The target is a tail fiber assembly protein from Pseudomonas.

Target sequence: MSYAITDTGWRSILKGWALNDGESYVDELPEWLLVNAERQIIESTARITLDSLIEAAGDVIQPLQDDYDVGDITEENIMKWKCWKRYRSALSKTPERPGWPFTPDWPPLPYTLNTP

Starting nanobody (VHH), numbered sequentially along the chain: EVQLLESGGGEVQPGGSLRLSCAASGFTFSTYAMSWYRQAPGKQREWVSTILIVGVALYAESVKGRFTISRDNAKNTLYLQMSSLRAEDTAVYYCAAGRLPDYYGGGGLGFVYAYWGQGTLVTVKP

Predicted starting complex, target first:
């Protein structure tokens, strides 16, 4: 099996098939291209996970923020609100910490959601 | 000719440990993502773990924290260290070698598994 490759991808071909602009013919996929494809998928997956965690944190924060804004927040919920804001702030900085994107350093979930 | 030969299965008590090995030959081991699958009697084959070419390990939720996948490219061997074994881990365990099919940058998830082993039985006594 042979391949038409670019700097970022490949497609399977038979010998003698026409190449698109920017493609090169190879008999075997080079390791650097296979590694690059994996790195792109790992980073994309880490970004999707990050976005999902930030959105979930926002869903917890928003009603607490509304209560604070109208003066209805309880003392217990002020602490919850601050913990979840701290967590979301730490999430947003995950790409700046060591291990990104291969082993992301996810901040721990706030305790109030981890009750038994 | 391509071969994937699993070994290391056996009987174990709950909470016990086993180490599975998968010896590979006939292909360029280092350019494949390597996976473990398992099949319990009467059930569909289920994904357990994958180790990527770059060395990143992925796990099914049911085995996270208990199983560790690793590979030794110099020995063409894939490993699965299993600990804290439970009755639900009883299955035939298969290794598989996979690659992305066609890839056009920024797309395409899911491996196509070109090669499968014959399996090794792990039995966790009730």
């Amino acid at each position: 099996m042979s391949y038409a490759i670019t700097d970022t991808g490949w497609r399977s071909i038979l010998k003698g098939w026409a190449l698109n602009d920017g493609e090169s013919y190879v008999d075997e996929l080079p390791e650097w291209l296979l590694v690059n494809a994996e790195r792109q998928i790992i980073e994309s997956t880490a970004r999707i996970t990050l976005d999902s965690l930030i959105e979930a944190a926002g869903d917890v924060i928003q009603p607490l923020q509304d209560d604070y804004d109208v003066g209805d927040i309880t003392e217990e919920n002020i602490m919850k609100w601050k913990c979840w804001k701290r967590y979301r702030s730490a999430l947003s900085k995950t790409p700046e910490r060591p291990g990104w994107p291969f082993t992301p350093d996810w901040p721990p979930l706030p305790y109030t959601l981890n009750t038994p | 000719e391509v071969q994937l030969l699993e070994s290391g299965g056996g009987e174990v008590q709950p909470g016990g440990s086993l180490r599975l090995s998968c010896a590979a030959s006939g292909f360029t081991f280092s350019t494949y993502a390597m996976s473990w699958y398992r099949q319990a009697p009467g059930k569909q084959r289920e994904w357990v773990s994958t180790i990527l070419i770059v060395g990143v390990a992925l796990y099914a939720e049911s085995v996270k924290g208990r199983f560790t996948i690793s590979r030794d490219n110099a020995k063409n061997t894939l490993y699965l260290q299993m600990s804290s074994l439970r009755a639900e881990d009883t299955a035939v365990y298969y290794c598989a070698a996979g690659r992305l099919p066609d890839y056009y940058g920024g797309g395409g998830l899911g491996f196509v598994y070109a090669y499968w082993g014959q399996g090794t039985l792990v039995t966790v006594k009730p």

All structures and binding changes described here are computational predictions, not experimental observations.

## Candidate 1: V54A and Y103L

V54A shortens a CDR2 valine that rests against target V35 and forms a backbone hydrogen bond to E38. Y103L replaces a CDR3 tyrosine that pairs backbones with target W10, packs against W10, A37 and I41, and hydrogen-bonds to Q40. The candidate scores far below the starting design, which remains the reference. No reliable complex is predicted. Lost nonpolar packing is a plausible cause, but either mutation could be responsible.

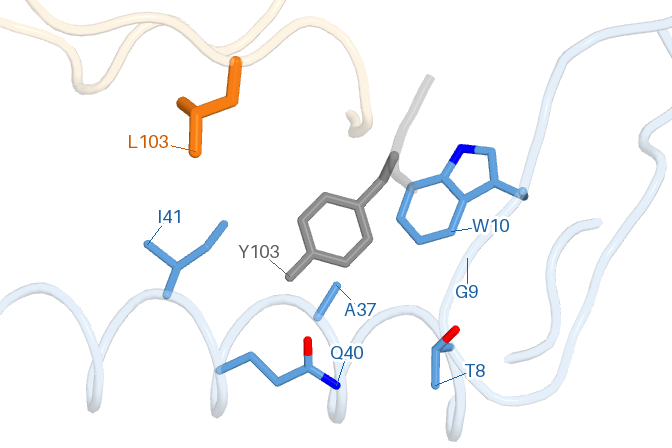
Y103L laid onto the earlier pose, with the old side chain gray, the new one orange, and target residues including W10, A37, Q40 and I41 blue. These views use one predicted model apiece and draw its polar contacts as dashes; the description keeps to bonds found in a majority of the models.

## Candidate 2: Y104W and F111L

In CDR3, Y104W enlarges a ring lying against target R11, and F111L changes a residue with no persistent target contact. The pair is predicted to boost binding and becomes the reference. W104 still lies against R11, while L111 makes no steady contact. The broader indole may stack better with arginine's positively charged group, although an indirect contribution from L111 cannot be excluded.

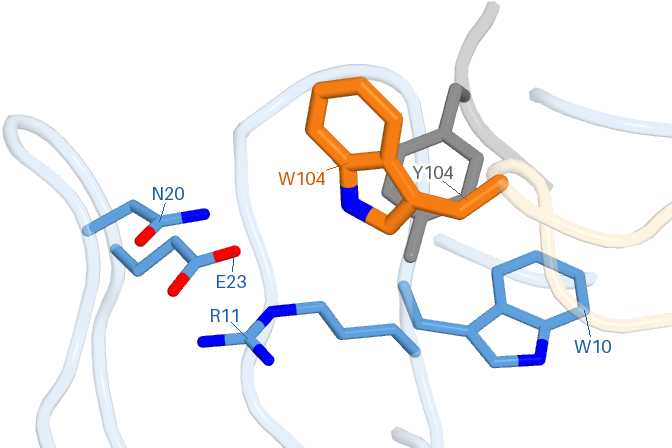
Y104W near target W10, R11, N20 and E23, with the old binder laid onto the new pose.

## Candidate 3: P101K and Y103F

P101K replaces a CDR3 proline that only grazes target W10 in the reference. Y103F removes the hydroxyl from a tyrosine whose packing and backbone bond now involve only W10. The ranking is essentially unchanged, and neither mutation is kept. K101 makes backbone hydrogen bonds to target W10 and S12. F103 preserves the backbone pairing and contacts W10, A37, Q40 and I41. The hydroxyl thus appears dispensable, unless the lysine compensates for its loss.

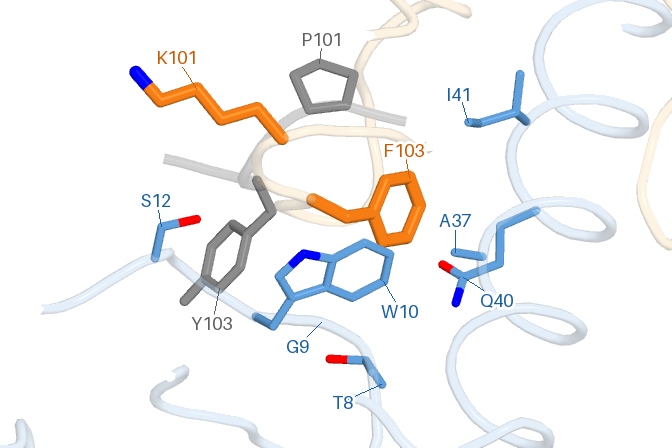
Y103F and P101K with target residues including W10, S12, A37, Q40 and I41.

## Candidate 4: D102S and L109M

D102S removes a CDR3 carboxylate from a residue that contacts target R11 and S12 and hydrogen-bonds to the S12 backbone and side chain. L109M replaces a leucine touching target I41. The predicted effect is negative, so the reference stands. S102 only brushes W10 and R11, and M109 has no steady partner. Losing the acid beside a positive arginine may matter, as may losing the hydrophobic contact with I41.

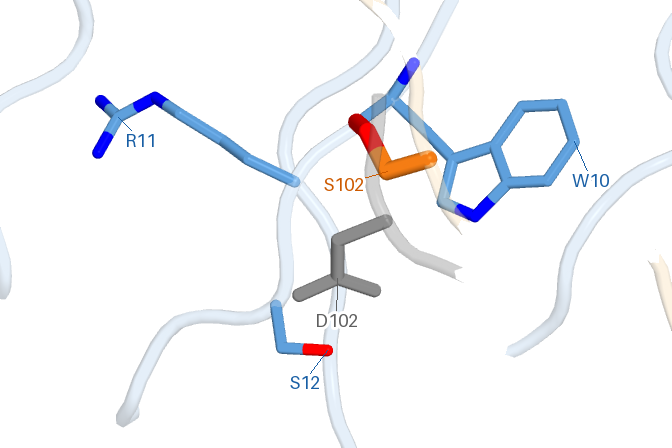
D102S beside target W10, R11 and S12.

## Candidate 5: V54R and L100W

V54R puts a long, charged side chain where valine meets target V35 and E38. L100W enlarges a CDR3 leucine lying against target W10, A37 and I41. This candidate ranks worse and is dropped. R54 gains a salt bridge to target E31, and W100 also reaches E38. However, the binder shifts: I53 loses its packing against E38, V56 leaves target F102, and binder D102 loses its bond to the S12 backbone. The added bulk seems to create local contacts at the expense of the wider fit.

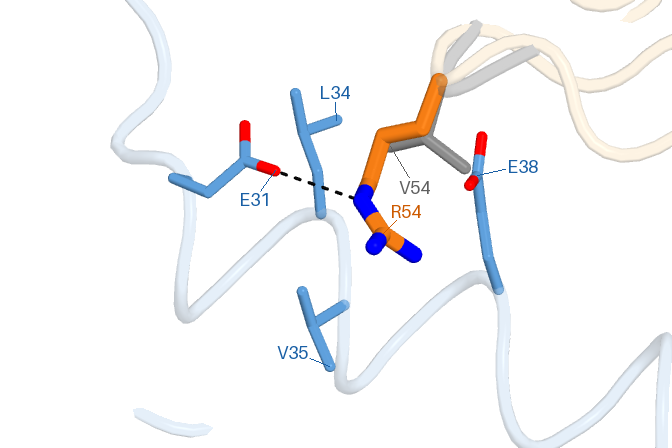
V54R among target E31, L34, V35 and E38, with the old binder laid onto the new pose.

## Candidate 6: L52H and Y103S

L52H introduces a polar ring where a CDR2 leucine sits against target E38 and I42. Y103S removes the aromatic ring lying on target W10. Together they are predicted to diminish binding greatly, and both are discarded. H52 retains the packing and adds a hydrogen bond to E38. S103 hardly reaches W10, whose backbone pairs with binder W104 instead. The contacts point toward the missing ring, though the histidine may also carry a cost.

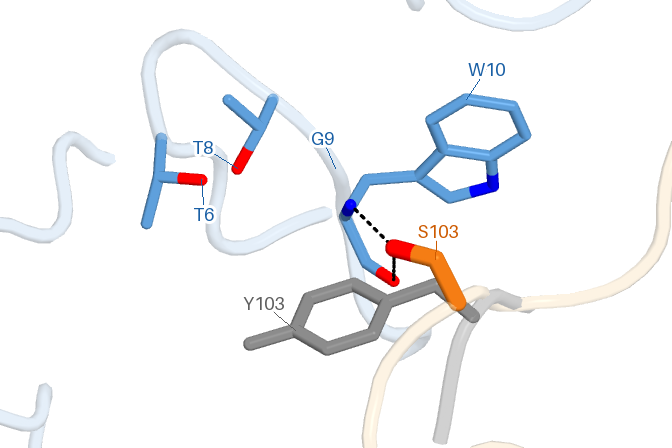
Y103S near target T6, T8, G9 and W10.

## Candidate 7: T31V and I53T

T31V removes a hydroxyl from a CDR1 residue touching target E31 and L34. I53T makes a CDR2 residue smaller and more polar where it packs against target E38 and bonds to it through the backbone. The result ranks far worse than the reference, which is retained. The binder cannot be placed with confidence, so there are no new contacts to explain the drop. Weaker support for the CDR2 backbone at E38 is one possibility.

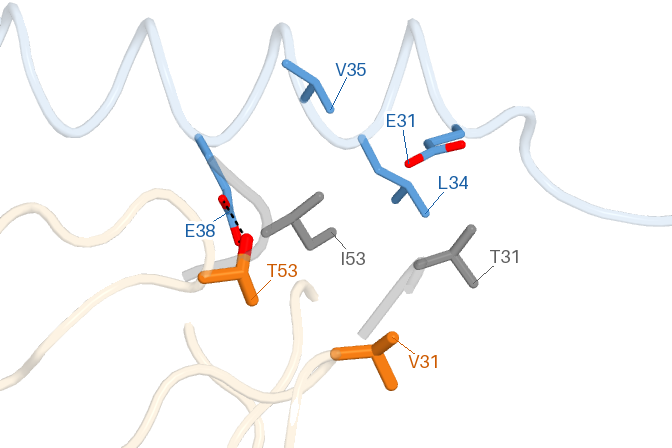
I53T and T31V with target E31, L34, V35 and E38.

## Candidate 8: V56Y and D102E

V56Y enlarges a CDR2 residue contacting target I42 and F102. D102E lengthens the binder's acid that lies against target R11 and hydrogen-bonds to S12. The candidate scores above the reference and replaces it. Y56 keeps both partners, whereas E102 only skims W10 and R11. Binder P101 gains a backbone bond to S12, and L100 loses its packing against W10 and I41. The tyrosine may cover its hydrophobic patch more fully, but these mixed changes do not clearly explain the gain.

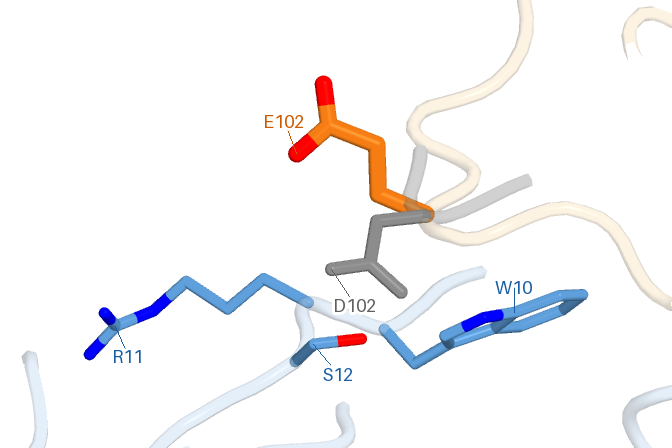
D102E beside target W10, R11 and S12.

## Candidate 9: G107P and G110N

G107P and G110N replace two CDR3 glycines, the first just reaching target I41 and the second lacking a steady contact. The predicted effect is positive, and both mutations enter the reference. P107 now rests on S44 and I48, farther along the target helix, while N110 remains unengaged. The proline plausibly extends the interface and stiffens a flexible loop, although its effect is not separated from that of N110.

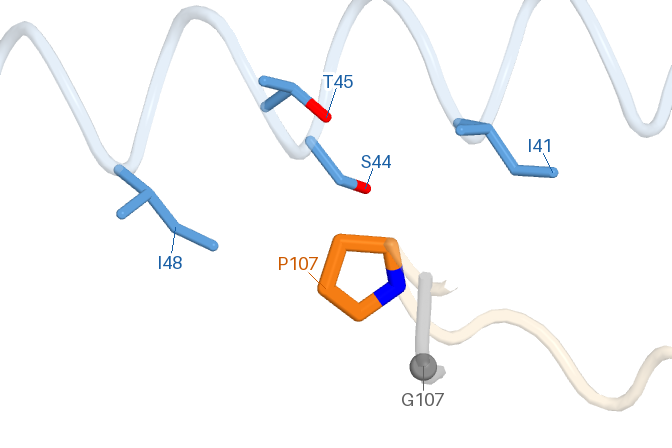
G107P alongside target I41, S44, T45 and I48.

## Candidate 10: E102W and Y103I

E102W replaces the glutamate now packed against target R11. Y103I replaces the tyrosine, which in this reference contacts target W10, A37, Q40 and I41 and hydrogen-bonds to Q40 and the W10 backbone. The pair scores below the reference and is not kept. In a shifted pose, W102 lies against target T8, G9 and W10 and bonds to the W10 backbone, while I103 disengages. Binder L100 gains helix contacts, but it and P101 lose their backbone bonds to the target strand. The new packing apparently fails to replace the original anchoring.

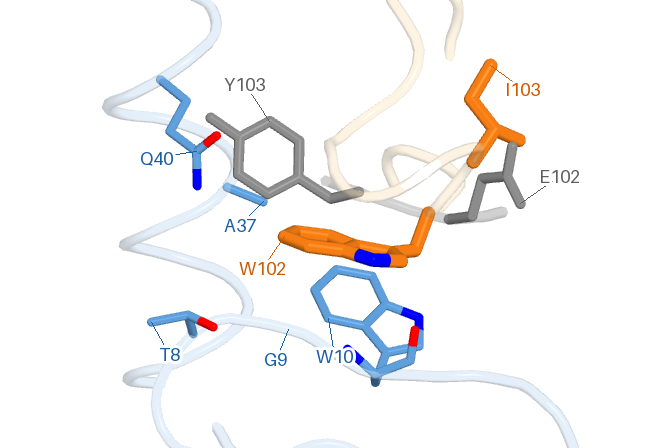
Y103I and E102W near target T8, G9, W10, A37 and Q40, with the old binder laid onto the new pose.

## Candidate 11: L52N and Y103W

L52N substitutes a polar amide for the leucine against target E38 and I42. Y103W enlarges the ring seated among target W10, A37, Q40 and I41. The predicted effect is strongly negative, leaving the reference in place. No dependable binding geometry emerges. Asparagine may suit I42 poorly, and tryptophan may be too large for the space between strand and helix.

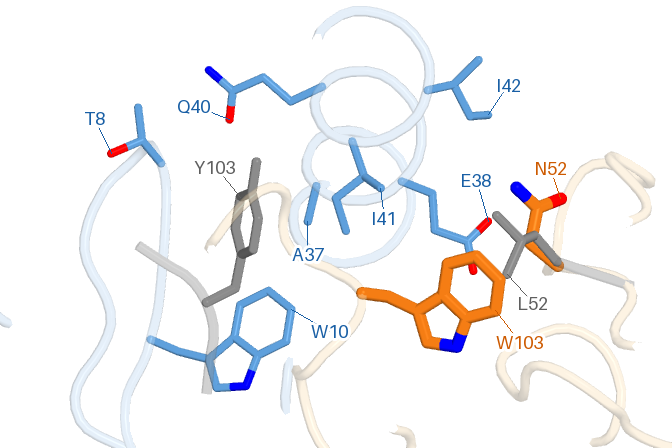
Y103W and L52N laid onto the earlier pose, with target residues including W10, E38, I41 and I42.

## Candidate 12: E102L and G106W

E102L removes the negative charge next to target R11, and G106W adds a large ring to a CDR3 position in marginal contact with target I41. The candidate ranks far worse and is set aside. L102 makes only glancing contact with W10 and R11, and W106 finds no steady partner. The pose moves, and binder L100 and P101 lose their backbone bonds to W10 and S12, although L100 gains some packing. Either the lost charge or a loop distorted by replacing glycine could account for this.

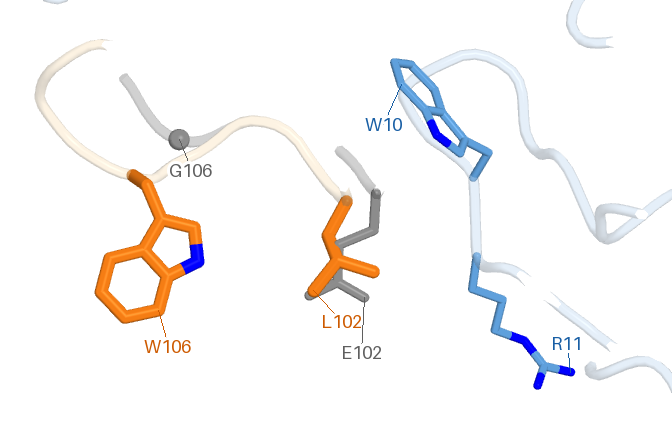
E102L and G106W with target W10 and R11.

## Candidate 13: A33L and L52K

A33L enlarges a CDR1 alanine that lightly touches target E38, and L52K places a positive charge where leucine contacts E38 and I42. These mutations are predicted to diminish binding sharply, and neither is carried forward. The modelled complex is too uncertain to interpret. Although lysine could in principle pair with E38, it may fit poorly against nonpolar I42, and L33 may crowd the site.

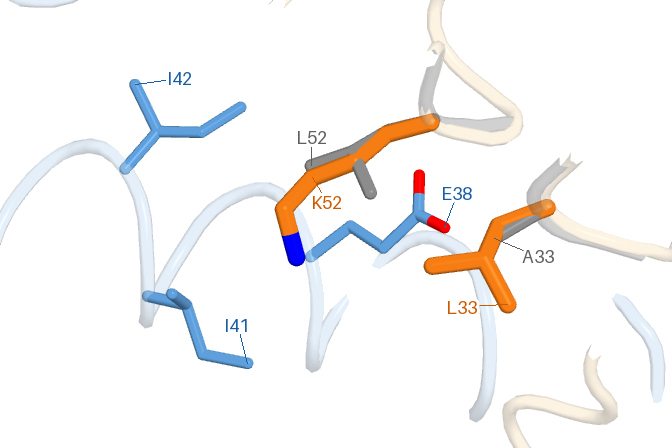
L52K and A33L laid onto the earlier pose, near target E38, I41 and I42.

## Candidate 14: A33K and V54Y

A33K puts lysine in place of the alanine at the edge of target E38. V54Y enlarges the valine that now contacts target V35, E38 and F102 and bonds to E38 through its backbone. The reference is kept, as the candidate scores far below it. No trustworthy pose is obtained. Crowding around E38 is a reasonable inference, since both mutations add considerable volume there.

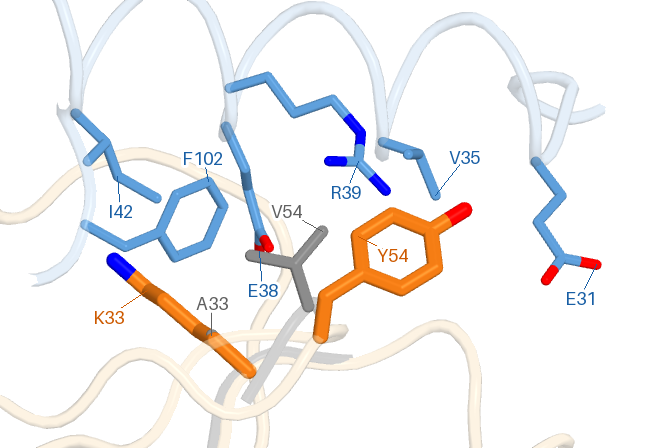
V54Y and A33K laid onto the earlier pose, with target residues including V35, E38, I42 and F102.

## Candidate 15: V54I and E102D

V54I adds one carbon to the valine against target V35, E38 and F102. E102D restores the shorter acid at the binder position touching target R11. Predicted binding is about the same, and the reference is unchanged. I54 contacts V35, E38 and I42 and keeps its backbone bond. D102 regains its hydrogen bonds to target S12, while binder Y103 loses its bond to Q40. Both positions seem to tolerate conservative changes, though opposing effects could cancel.

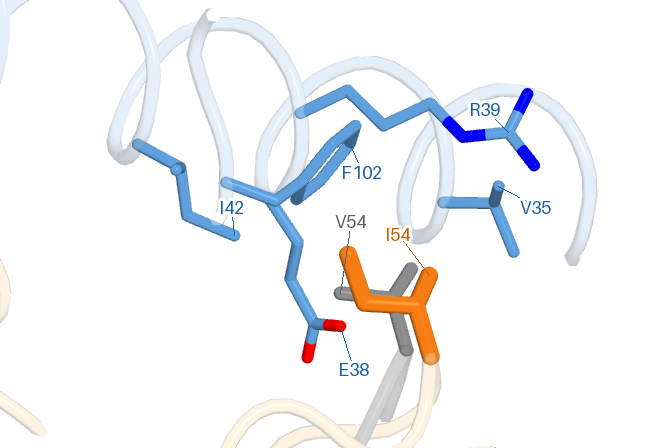
V54I among target V35, E38, R39, I42 and F102.

## Candidate 16: Y103M and W104M

Y103M and W104M exchange two rings for flexible chains, the first against target W10, A37, Q40 and I41, the second against R11. The pair ranks worse than the reference and is not adopted. M103 keeps the backbone pairing and contacts target G9, W10, A37 and I41, but M104 scarcely reaches W10 and R11. Binder L100 trades its backbone bond to W10 for packing. Methionine probably cannot reproduce the flat aromatic surface at one or both positions.

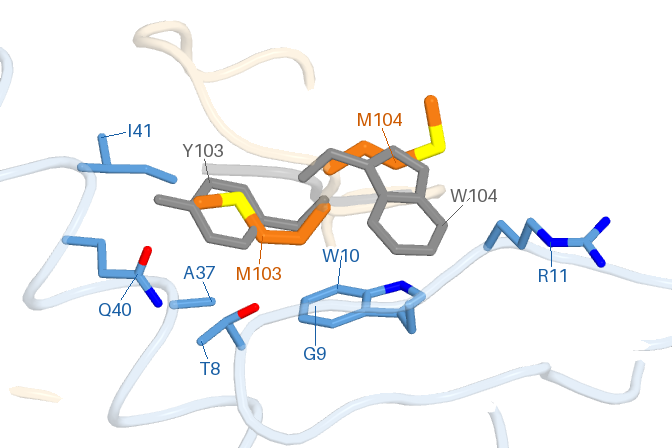
Y103M and W104M with target residues including W10, R11, A37, Q40 and I41.

## Final design and target preferences

The best design is candidate 9, which carries V56Y, D102E, Y104W, G107P, G110N and F111L. It ranks far better than the starting nanobody, and its interface is predicted with moderate confidence.

Final sequence: EVQLLESGGGEVQPGGSLRLSCAASGFTFSTYAMSWYRQAPGKQREWVSTILIVGYALYAESVKGRFTISRDNAKNTLYLQMSSLRAEDTAVYYCAAGRLPEYWGGPGLNLVYAYWGQGTLVTVKP

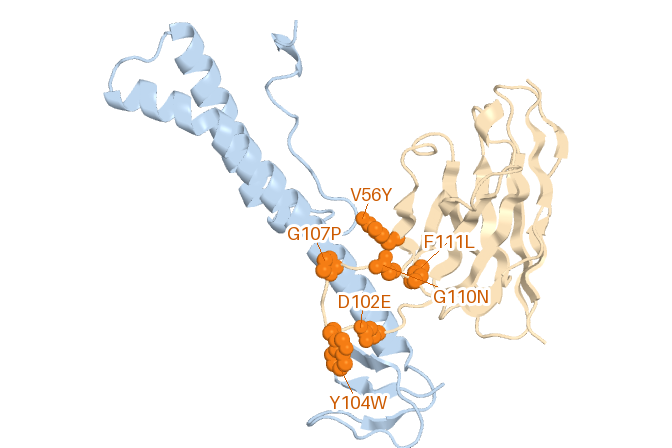
The final complex, with the target pale blue, the binder pale orange, and side chains that differ from the start as orange spheres.

The predictions favor a binder that holds both the target strand from W10 to S12 and the helical surface from E31 to I48. Because every candidate carries two mutations, preferences at single positions remain inferences.

Along the strand, binder L100, P101 and Y103 supply backbone hydrogen bonds. Position 103 also bridges to the helix and appears to need tyrosine or phenylalanine, since every candidate with a nonaromatic residue or tryptophan there ranks worse. Beside target R11, the favored combination is an acid of either length at binder position 102 and an aromatic ring, preferably tryptophan, at 104.

Along the helix, the backbones of binder I53 and V54 bond to target E38. The predictions favor nonpolar side chains around these bonds: leucine at 52, isoleucine at 53, and valine or isoleucine at 54. Tyrosine at 56, against target I42 and F102, and proline at 107, against target S44 and I48, each belong to an improved design.

The changes to avoid, judging by the lower-ranked candidates, are polar or charged residues at binder position 52, large residues at 33, much smaller or larger ones at 54, and loss of the acid at 102. An added salt bridge or extra packing brings no predicted benefit in the candidates where the binder shifts and gives up existing backbone hydrogen bonds.